# Tuning a minibinder against a MaoC-like dehydratase domain

The target is the N-terminal of MaoC-like dehydratase domain-containing protein from unclassified Elusimicrobiota.

Target sequence: MTVLTPAQVLAMIPQQRPMRFIEDILEIDEEHIIGTYVWKPEDCAGYSAAGLVVPPFKLIEMSAQVGSVAWCIYQMSLRIPVEEVSQLIGFFTQLEQGVFVHPVRAGETVACQGTFDGEGYFRTNKILSRVEMQVMGGPHDGLAVFSGLISGVWVPKTRSRPRAR

Starting binder: MSSKKVKKKLKKIIKKAIKKLKKNKDDKDKVDEIVVKAHQKVEKLMDENDVDDPELLYFIAIFLISALSKNSINLEFLNYETLLKYI

In silico complex, binder last:
């Protein structure tokens, strides 16, 4: 059992470009996580005429990478060996109470906080996280972006997976 | 398999998953299982056909989890018609 640093958690997150939406973990412990991402023009390309507005499904995915994936890796590492954590893969499985408020544009930084506030919990191979996302910095600092109650479930990795040609 | 055949199979997987989700909406563990299996089926279909489109994969995954959202606001972009524009 090991208390992982933010850098160690980030290194264990399986999502990669173009679907990796967590760059920094500002705070992480058993009761909360705060992760951040600076949204980029390439994240927005092909989804709006100007290519400047972040598509909402990517904001939802960021919430899962912070409040489920990253945080669940940390929670599991406190309870089982890191080697066993690395043998599991997480899936985003439920979204409840999702609300979008302020849109996000390329160039803006979003911070996502995950907590167990209200109905949240962590148990064997499942996390239920309350996520709250807001703009961090700039003229829109503190504006709410998205909130919801998300679930992630962790299952054993497939030992080998053939790649389609 | 042609792009049209892959698209048709994707639609079939998604429609079957949504039907199962609606039938099992009150069993959270079953909902989790259905989503995981559908996500894995979509990923496998894409891999078998050399479709390297992770944005589509994650859009489909999020579309499935939003199918039962009764308390969500501003998620109209996650309807089936919008999904067809991605495919």
């Amino acid at each position: 059992m090991t208390v992982l640093t933010p850098a160690q958690v980030l290194a264990m997150i399986p999502q990669q470009r173009p679907m990796r939406f967590i760059e920094d973990i500002l705070e992480i412990d058993e009761e909360h996580i705060i992760g951040t991402y600076v949204w980029k023009p390439e994240d927005c390309a092909g989804y709006s005429a100007a290519g400047l507005v972040v598509p909402p499904f990517k904001l939802i995915e960021m919430s899962a990478q912070v409040g489920s994936v990253a945080w669940c890796i940390y929670q599991m590492s406190l309870r089982i060996p890191v080697e066993e954590v690395s043998q599991l893969i997480g899936f985003f499985t439920q979204l409840e109470q999702g609300v979008f408020v302020h849109p996000v544009r390329a160039g803006e930084t979003v911070a996502c906080q995950g907590t167990f506030d209200g109905e949240g919990y962590f148990r064997t191979n499942k996390i239920l996280s309350r996520v709250e996302m807001q703009v961090m910095g700039g003229p829109h600092d503190g504006l709410a972006v998205f909130s919801g109650l998300i679930s992630g479930v962790w299952v054993p990795k497939t030992r080998s997976r053939p790649r389609a040609r | 398999m042609s792009s049209k055949k892959v698209k048709k199979k994707l639609k079939k997987i998604i429609k079957k998953a949504i039907k199962k989700l609606k039938k099992n909406k009150d069993d959270k563990d079953k909902v989790d299982e259905i989503v995981v299996k559908a996500h894995q089926k979509v990923e496998k279909l894409m891999d078998e056909n050399d479709v390297d489109d992770p944005e589509l994969l994650y859009f489909i995954a999020i579309f499935l989890i939003s199918a039962l959202s009764k308390n969500s606001i501003n998620l109209e972009f996650l309807n089936y018609e919008t999904l067809l524009k991605y495919i």

Every structure and effect on binding described here comes from computation, not experiment.

## 1. Is Val35Ile/Asn74Gly predicted to hurt or help binding?

It helps. In the binder's second helix, the larger Ile35 keeps valine's contact with target Thr93. Loop residue 74 gives up its hydrogen bond to target Phe100, but nearby binder residues Ser69 and Lys70 gain bonds to the backbone of target Leu95 and Gln97. Binder Glu43 also forms a salt bridge with target Arg163.

Glycine's flexibility may let the loop settle, though neither swap is tested alone. This variant becomes the template, the design that further swaps build on.

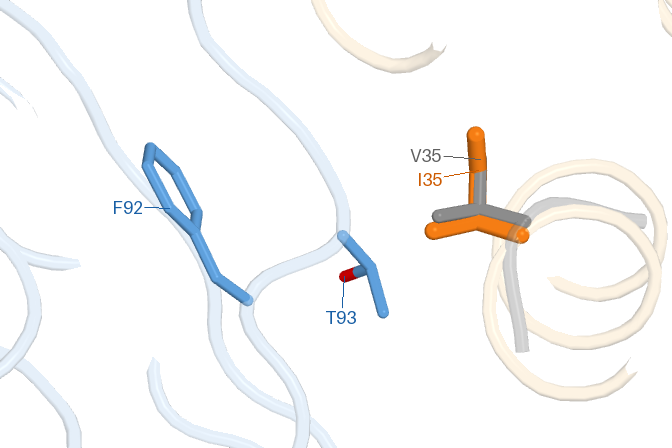
Val35Ile beside target Phe92 and Thr93, with the old side chain in gray, the new in orange and target residues in blue. Throughout, dashed lines are the polar contacts of just the one model drawn; the discussion ignores those that don't recur across predictions.

## 2. Is Phe59Leu/Phe77Ile modelled as a stronger or weaker binder than the template?

Much weaker. Leu59, in the binder's third helix, still meets target Phe57. But the loop's Phe77 lay against target Pro56, Phe57 and Phe100, and isoleucine makes no lasting contact, probably for lack of reach. The binder loop also loses hydrogen bonds to target Leu95 and Gln97.

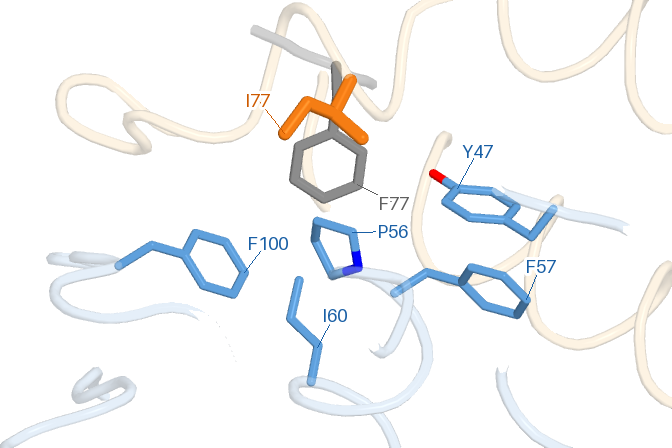
Phe77Ile with target Tyr47, Pro56, Phe57, Ile60 and Phe100.

## 3. Would Ser69Asn/Phe77Met be expected to bind less well than the template?

Yes, less well. Binder Asn69 preserves serine's hydrogen bond to target Leu95, while Met77 reaches only Pro56 of the target's hydrophobic patch. The binder's Glu43 salt bridge and Lys70 backbone bond go too. A flexible chain seems a poor substitute for a broad ring here, although Asn69 may share the blame.

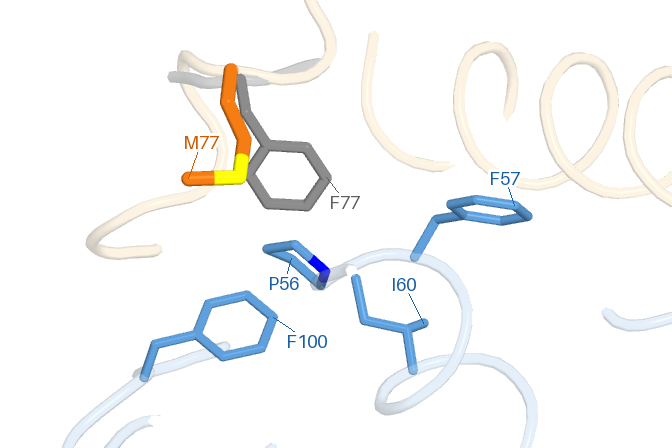
Phe77Met with target Pro56, Phe57, Ile60 and Phe100.

## 4. Predicted gain, loss or no change from Asp32Leu/Ser69Tyr?

A large loss, with a binding pose too uncertain to read contacts from. In the template, Asp32 on the second helix hydrogen-bonds to target Thr93 and Gln94 and pairs with target Lys126. Leucine's side chain can do none of that, and tyrosine may crowd the spot where Ser69 meets the target backbone. Either could be responsible.

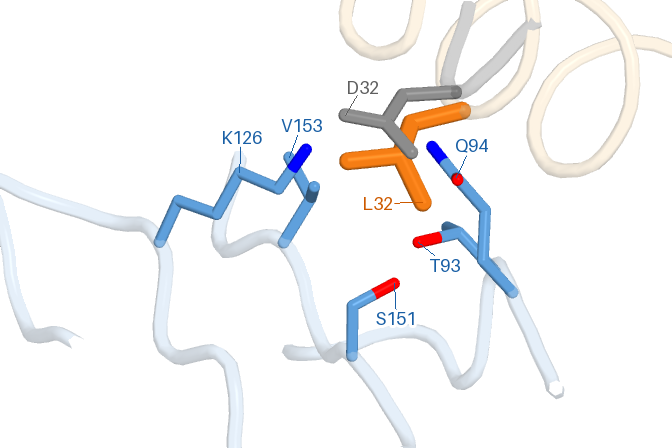
Asp32Leu, laid onto the template's pose, with target Thr93, Gln94, Lys126 and Val153.

## 5. Does Asn71Gly/Ile73Lys help or hurt in the prediction?

Neither. Both swaps sit in the binder loop. Gly71 only grazes target Gln97, where asparagine rested against it, and Lys73 keeps the backbone bond to target Gly98 but drops the one to Phe100. These losses either matter little or are offset, and the template stays.

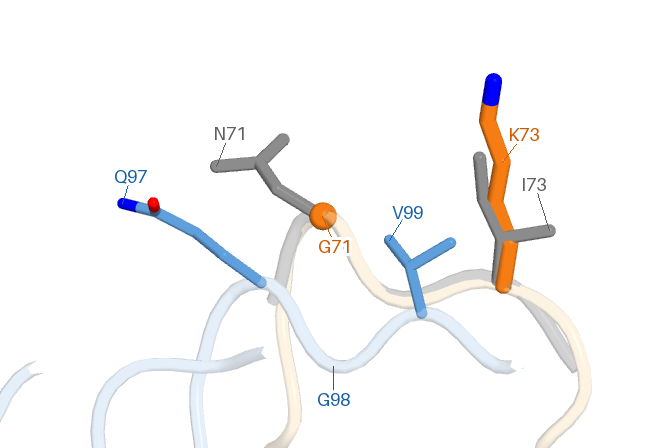
Ile73Lys and Asn71Gly with target Gln97, Gly98 and Val99.

## 6. Does Ile35Asn/Leu78Tyr come out as a stronger or weaker predicted binder?

Far weaker, despite new contacts. Binder Asn35 adds a hydrogen bond to the backbone of target Thr93, and Tyr78 reaches target Phe57, whereas leucine just brushed Ile60. Meanwhile, the binder's Lys70 and Ser72 lose their bonds to target Gln97, and its Glu43 salt bridge breaks. Burying a polar amide or fitting in a bulky ring may cost more than it returns.

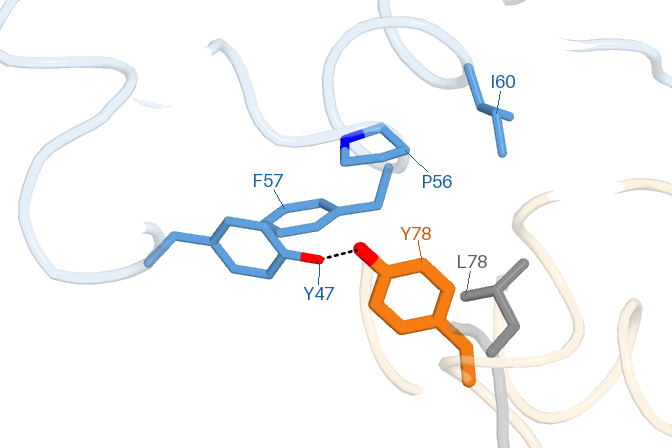
Leu78Tyr with target Tyr47, Pro56, Phe57 and Ile60.

## 7. Would Lys11Leu/Ile73Lys bind less well than the template, as modelled?

No, it would bind better. Binder Lys73 keeps both backbone bonds, to target Gly98 and Phe100, and now also leans on Val99, plausibly through its long hydrocarbon stem. Binder Lys28 gains contact with target Gln94. Position 11, in the first helix, stays off the target, so any effect there is presumably indirect.

Ile73Lys brought no gain alongside Asn71Gly, so it cannot take sole credit. Both swaps carry forward into the new template.

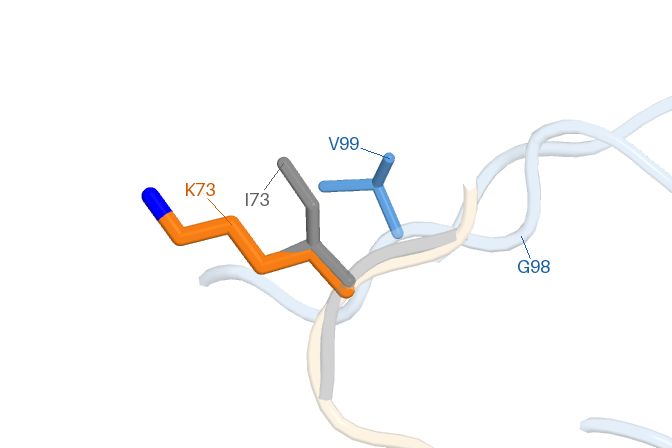
Ile73Lys with target Gly98 and Val99.

## 8. Is Leu75Val/Phe77Ile a computed gain, a loss or no change?

A loss. Binder Leu75 touched target Phe100, and Phe77 covered target Pro56 and Phe57. Neither shorter replacement holds a contact, and binder residues 70 to 72 lose interactions with target Gln97. The larger hydrophobic side chains may anchor the whole loop.

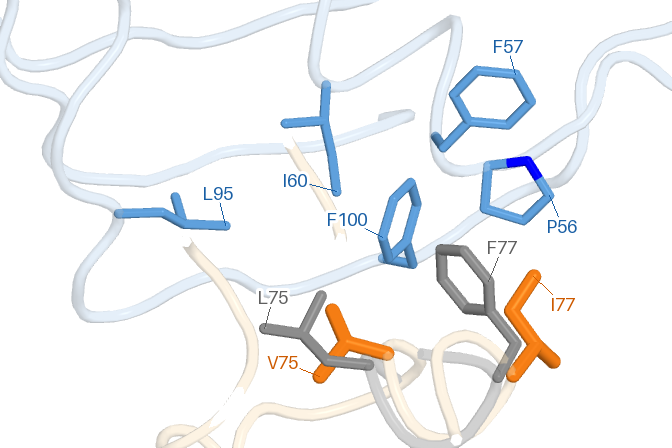
Phe77Ile and Leu75Val with target Pro56, Phe57, Ile60, Leu95 and Phe100.

## 9. Should Leu68Ile/Asn71Gly hurt or help modelled binding?

Neither. Position 68, ending the binder's third helix, has no stable target contact with either side chain, and Gly71 again only skims target Gln97. The binder loop also loosens against target Val99 and Phe100, so the contacts alone don't explain the tie. The template is unchanged.

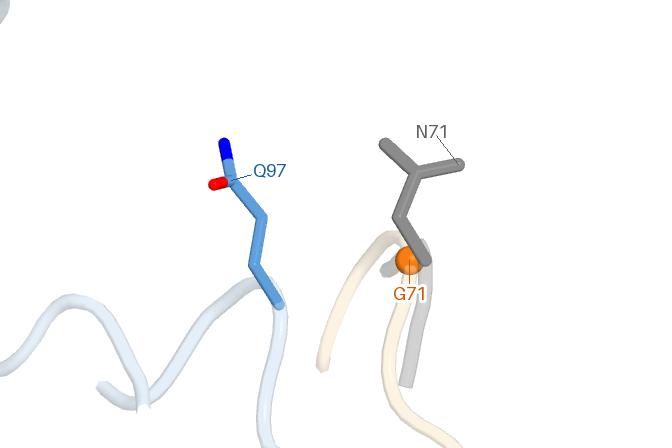
Asn71Gly with target Gln97.

## 10. Stronger or weaker: how is Phe59Gln/Lys73Ile expected to bind?

Much more weakly. Binder Gln59 still touches target Phe57, but puts a polar amide where two rings met. Ile73 loses the backbone bonds to target Gly98 and Phe100, and the neighboring loop lets go of Gln97. New salt bridges to target Lys126 and Arg161 don't compensate. Since isoleucine made those backbone bonds in an earlier template, Gln59 is a plausible, though unproven, culprit.

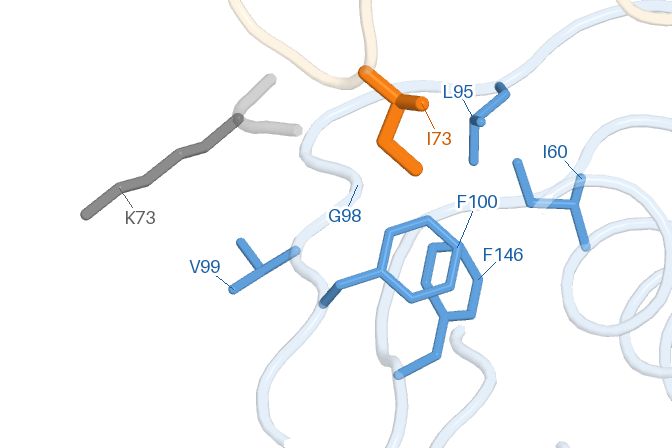
Lys73Ile, with the old binder laid onto the new pose, near target Gly98, Val99 and Phe100.

## 11. Is Pro54Gln/Leu78Ile predicted to bind less well than the template?

Yes. Pro54, at the start of the binder's third helix, sits against target Pro18, which glutamine hardly reaches. Position 78 stays at the fringe of target Ile60, while binder Lys70 and Asn71 lose hold of target Gln97. Proline's compact ring may both fit its neighbor and help start the helix.

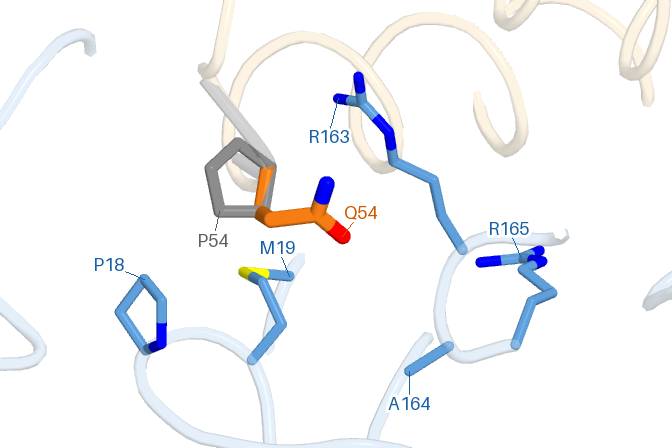
Pro54Gln with target Pro18, Met19 and Arg163.

## 12. What is the forecast for Asp53Trp/Ser69Pro: gain, loss or no change?

A large loss. Binder position 53, just before the third helix, finds no lasting partner as aspartate or tryptophan. Pro69 cannot donate the hydrogen bond that serine gave target Leu95, and binder Lys70 loses its bond to target Gln97. Proline probably distorts the loop, though tryptophan could also disturb the binder's fold.

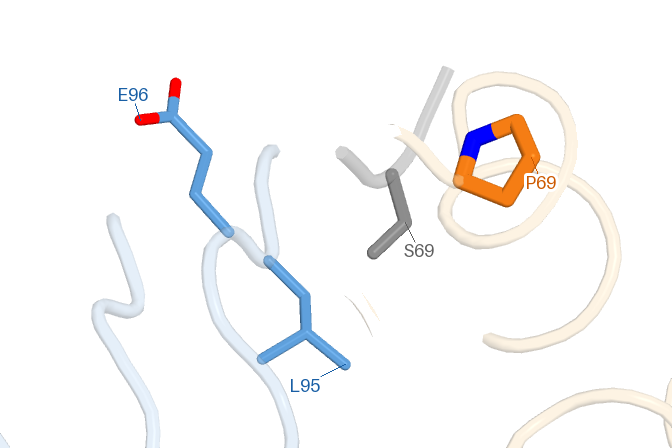
Ser69Pro with target Leu95 and Glu96.

## 13. Does the model have Pro54Met/Ile65Leu hurting or helping?

Hurting, and badly. Binder Met54 abandons target Pro18. In the third helix, Ile65 spans the target strand from Phe92 to Leu95, but leucine misses Leu95. Binder Ser69 loses its bond to that same residue, and Lys73 slips off target Val99. Side-chain branching may matter at 65, although losing Pro54 could also explain the drop.

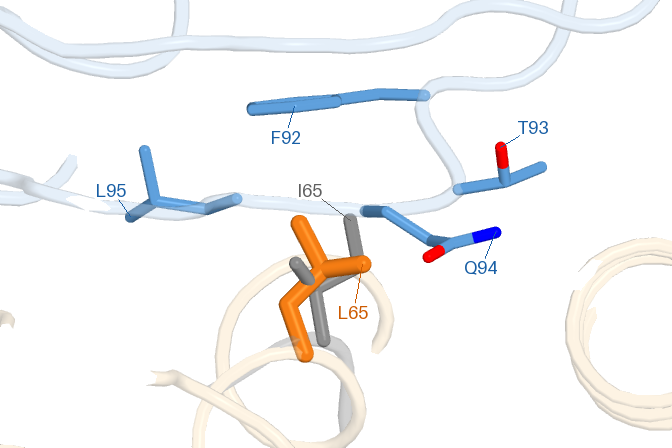
Ile65Leu with target Phe92, Thr93, Gln94 and Leu95.

## 14. Is Val51Gln/Tyr86Trp a stronger or weaker binder by prediction?

Neither; it is about equivalent. Binder loop position 51 stays clear of the target. In the fourth helix, Trp86 keeps tyrosine's contact with target Tyr47 and extends to Phe57. The larger ring appears tolerated without a clear benefit, and neither swap is kept.

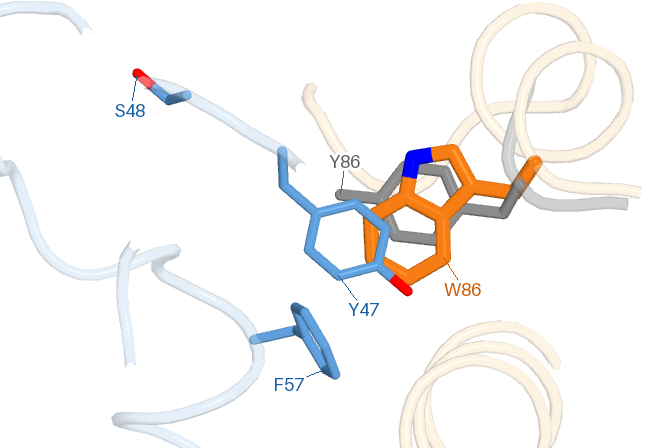
Tyr86Trp with target Tyr47, Ser48 and Phe57.

## 15. Would Val51Met/Lys85Arg be computed to bind less well?

No, about as well. Neither binder position engages the target before or after, and arginine preserves the positive charge in the fourth helix. Binder Lys28 stops resting on target Gln94, at no apparent cost. The template stands.

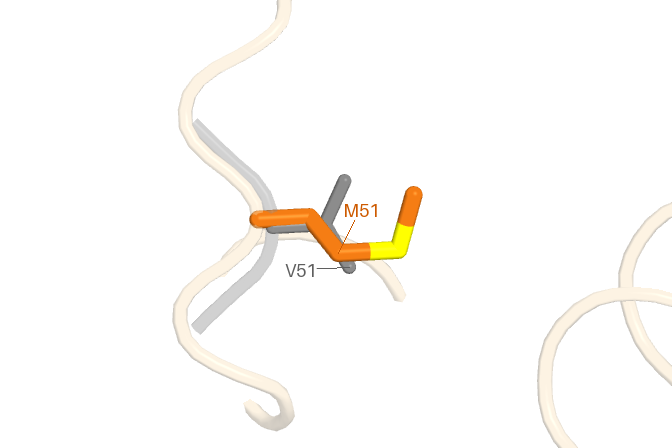
Val51Met, with no target residue close enough to draw.

## 16. Gain, loss or no change in predicted binding from Asp29Glu/Glu55Ala?

Loss. Position 29, in the binder's second helix, gives up only a marginal contact with target Lys126. In the third helix, Glu55 formed a salt bridge with target Lys58 and lay against Met19 and Phe57, while alanine touches only Tyr47. Binder Tyr58 and Lys73 also shed contacts. The missing charge pair is a likely cause.

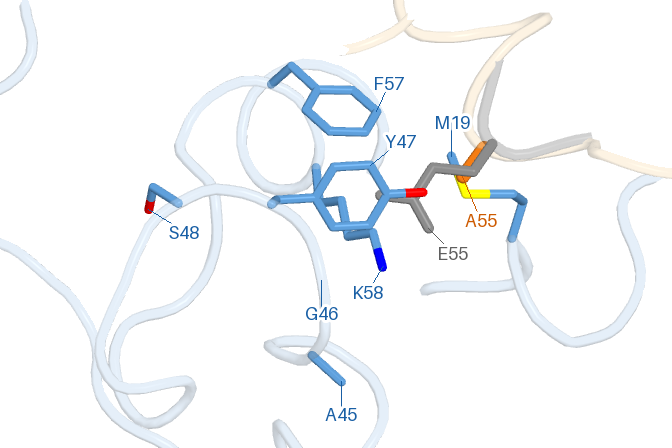
Glu55Ala with target Met19, Tyr47, Phe57 and Lys58.

## What this target wants from a binder

The best design is variant 7, carrying Lys11Leu/Val35Ile/Ile73Lys/Asn74Gly. It has a confidently modelled interface and is predicted to bind better than the starting design.

Final binder: MSSKKVKKKLLKIIKKAIKKLKKNKDDKDKVDEIIVKAHQKVEKLMDENDVDDPELLYFIAIFLISALSKNSKGLEFLNYETLLKYI

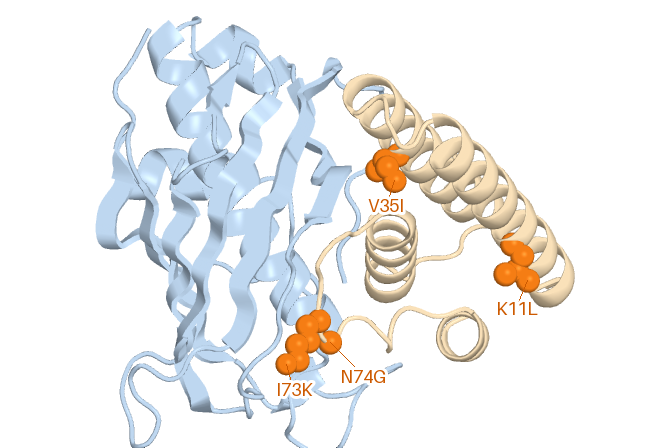
The final complex, with the target in pale blue, the binder in pale orange and side chains that differ from the start as orange spheres.

Because swaps came in pairs, preferences at single positions are inferences. Along the target's Phe91 to Leu95 strand, the predictions favor branched hydrophobic residues at binder positions 35 and 65, plus Asp32 for its polar links to target Thr93, Gln94 and Lys126.

Around target Phe57, they favor binder rings at 59 and 77, with the unvaried Tyr58 and Ile62 alongside. Binder Pro54 suits target Pro18, an acid at 55 suits target Lys58, and tyrosine or tryptophan at 86 suits target Tyr47.

They also favor a binder loop that follows the target backbone from Leu95 to Phe100, with a small hydrogen-bond donor at 69, lysine at 73, glycine at 74 and leucine at 75. The backbone bond between binder Lys70 and target Gln97 disappears in most weakened variants.

Binder positions 51, 68, 71 and 85 look tolerant of the swaps tried. The predictions argue against shrinking Phe77, replacing Pro54, removing the interface acids, putting proline or a bulky ring at 69, or adding contacts at the expense of the loop's backbone bonds.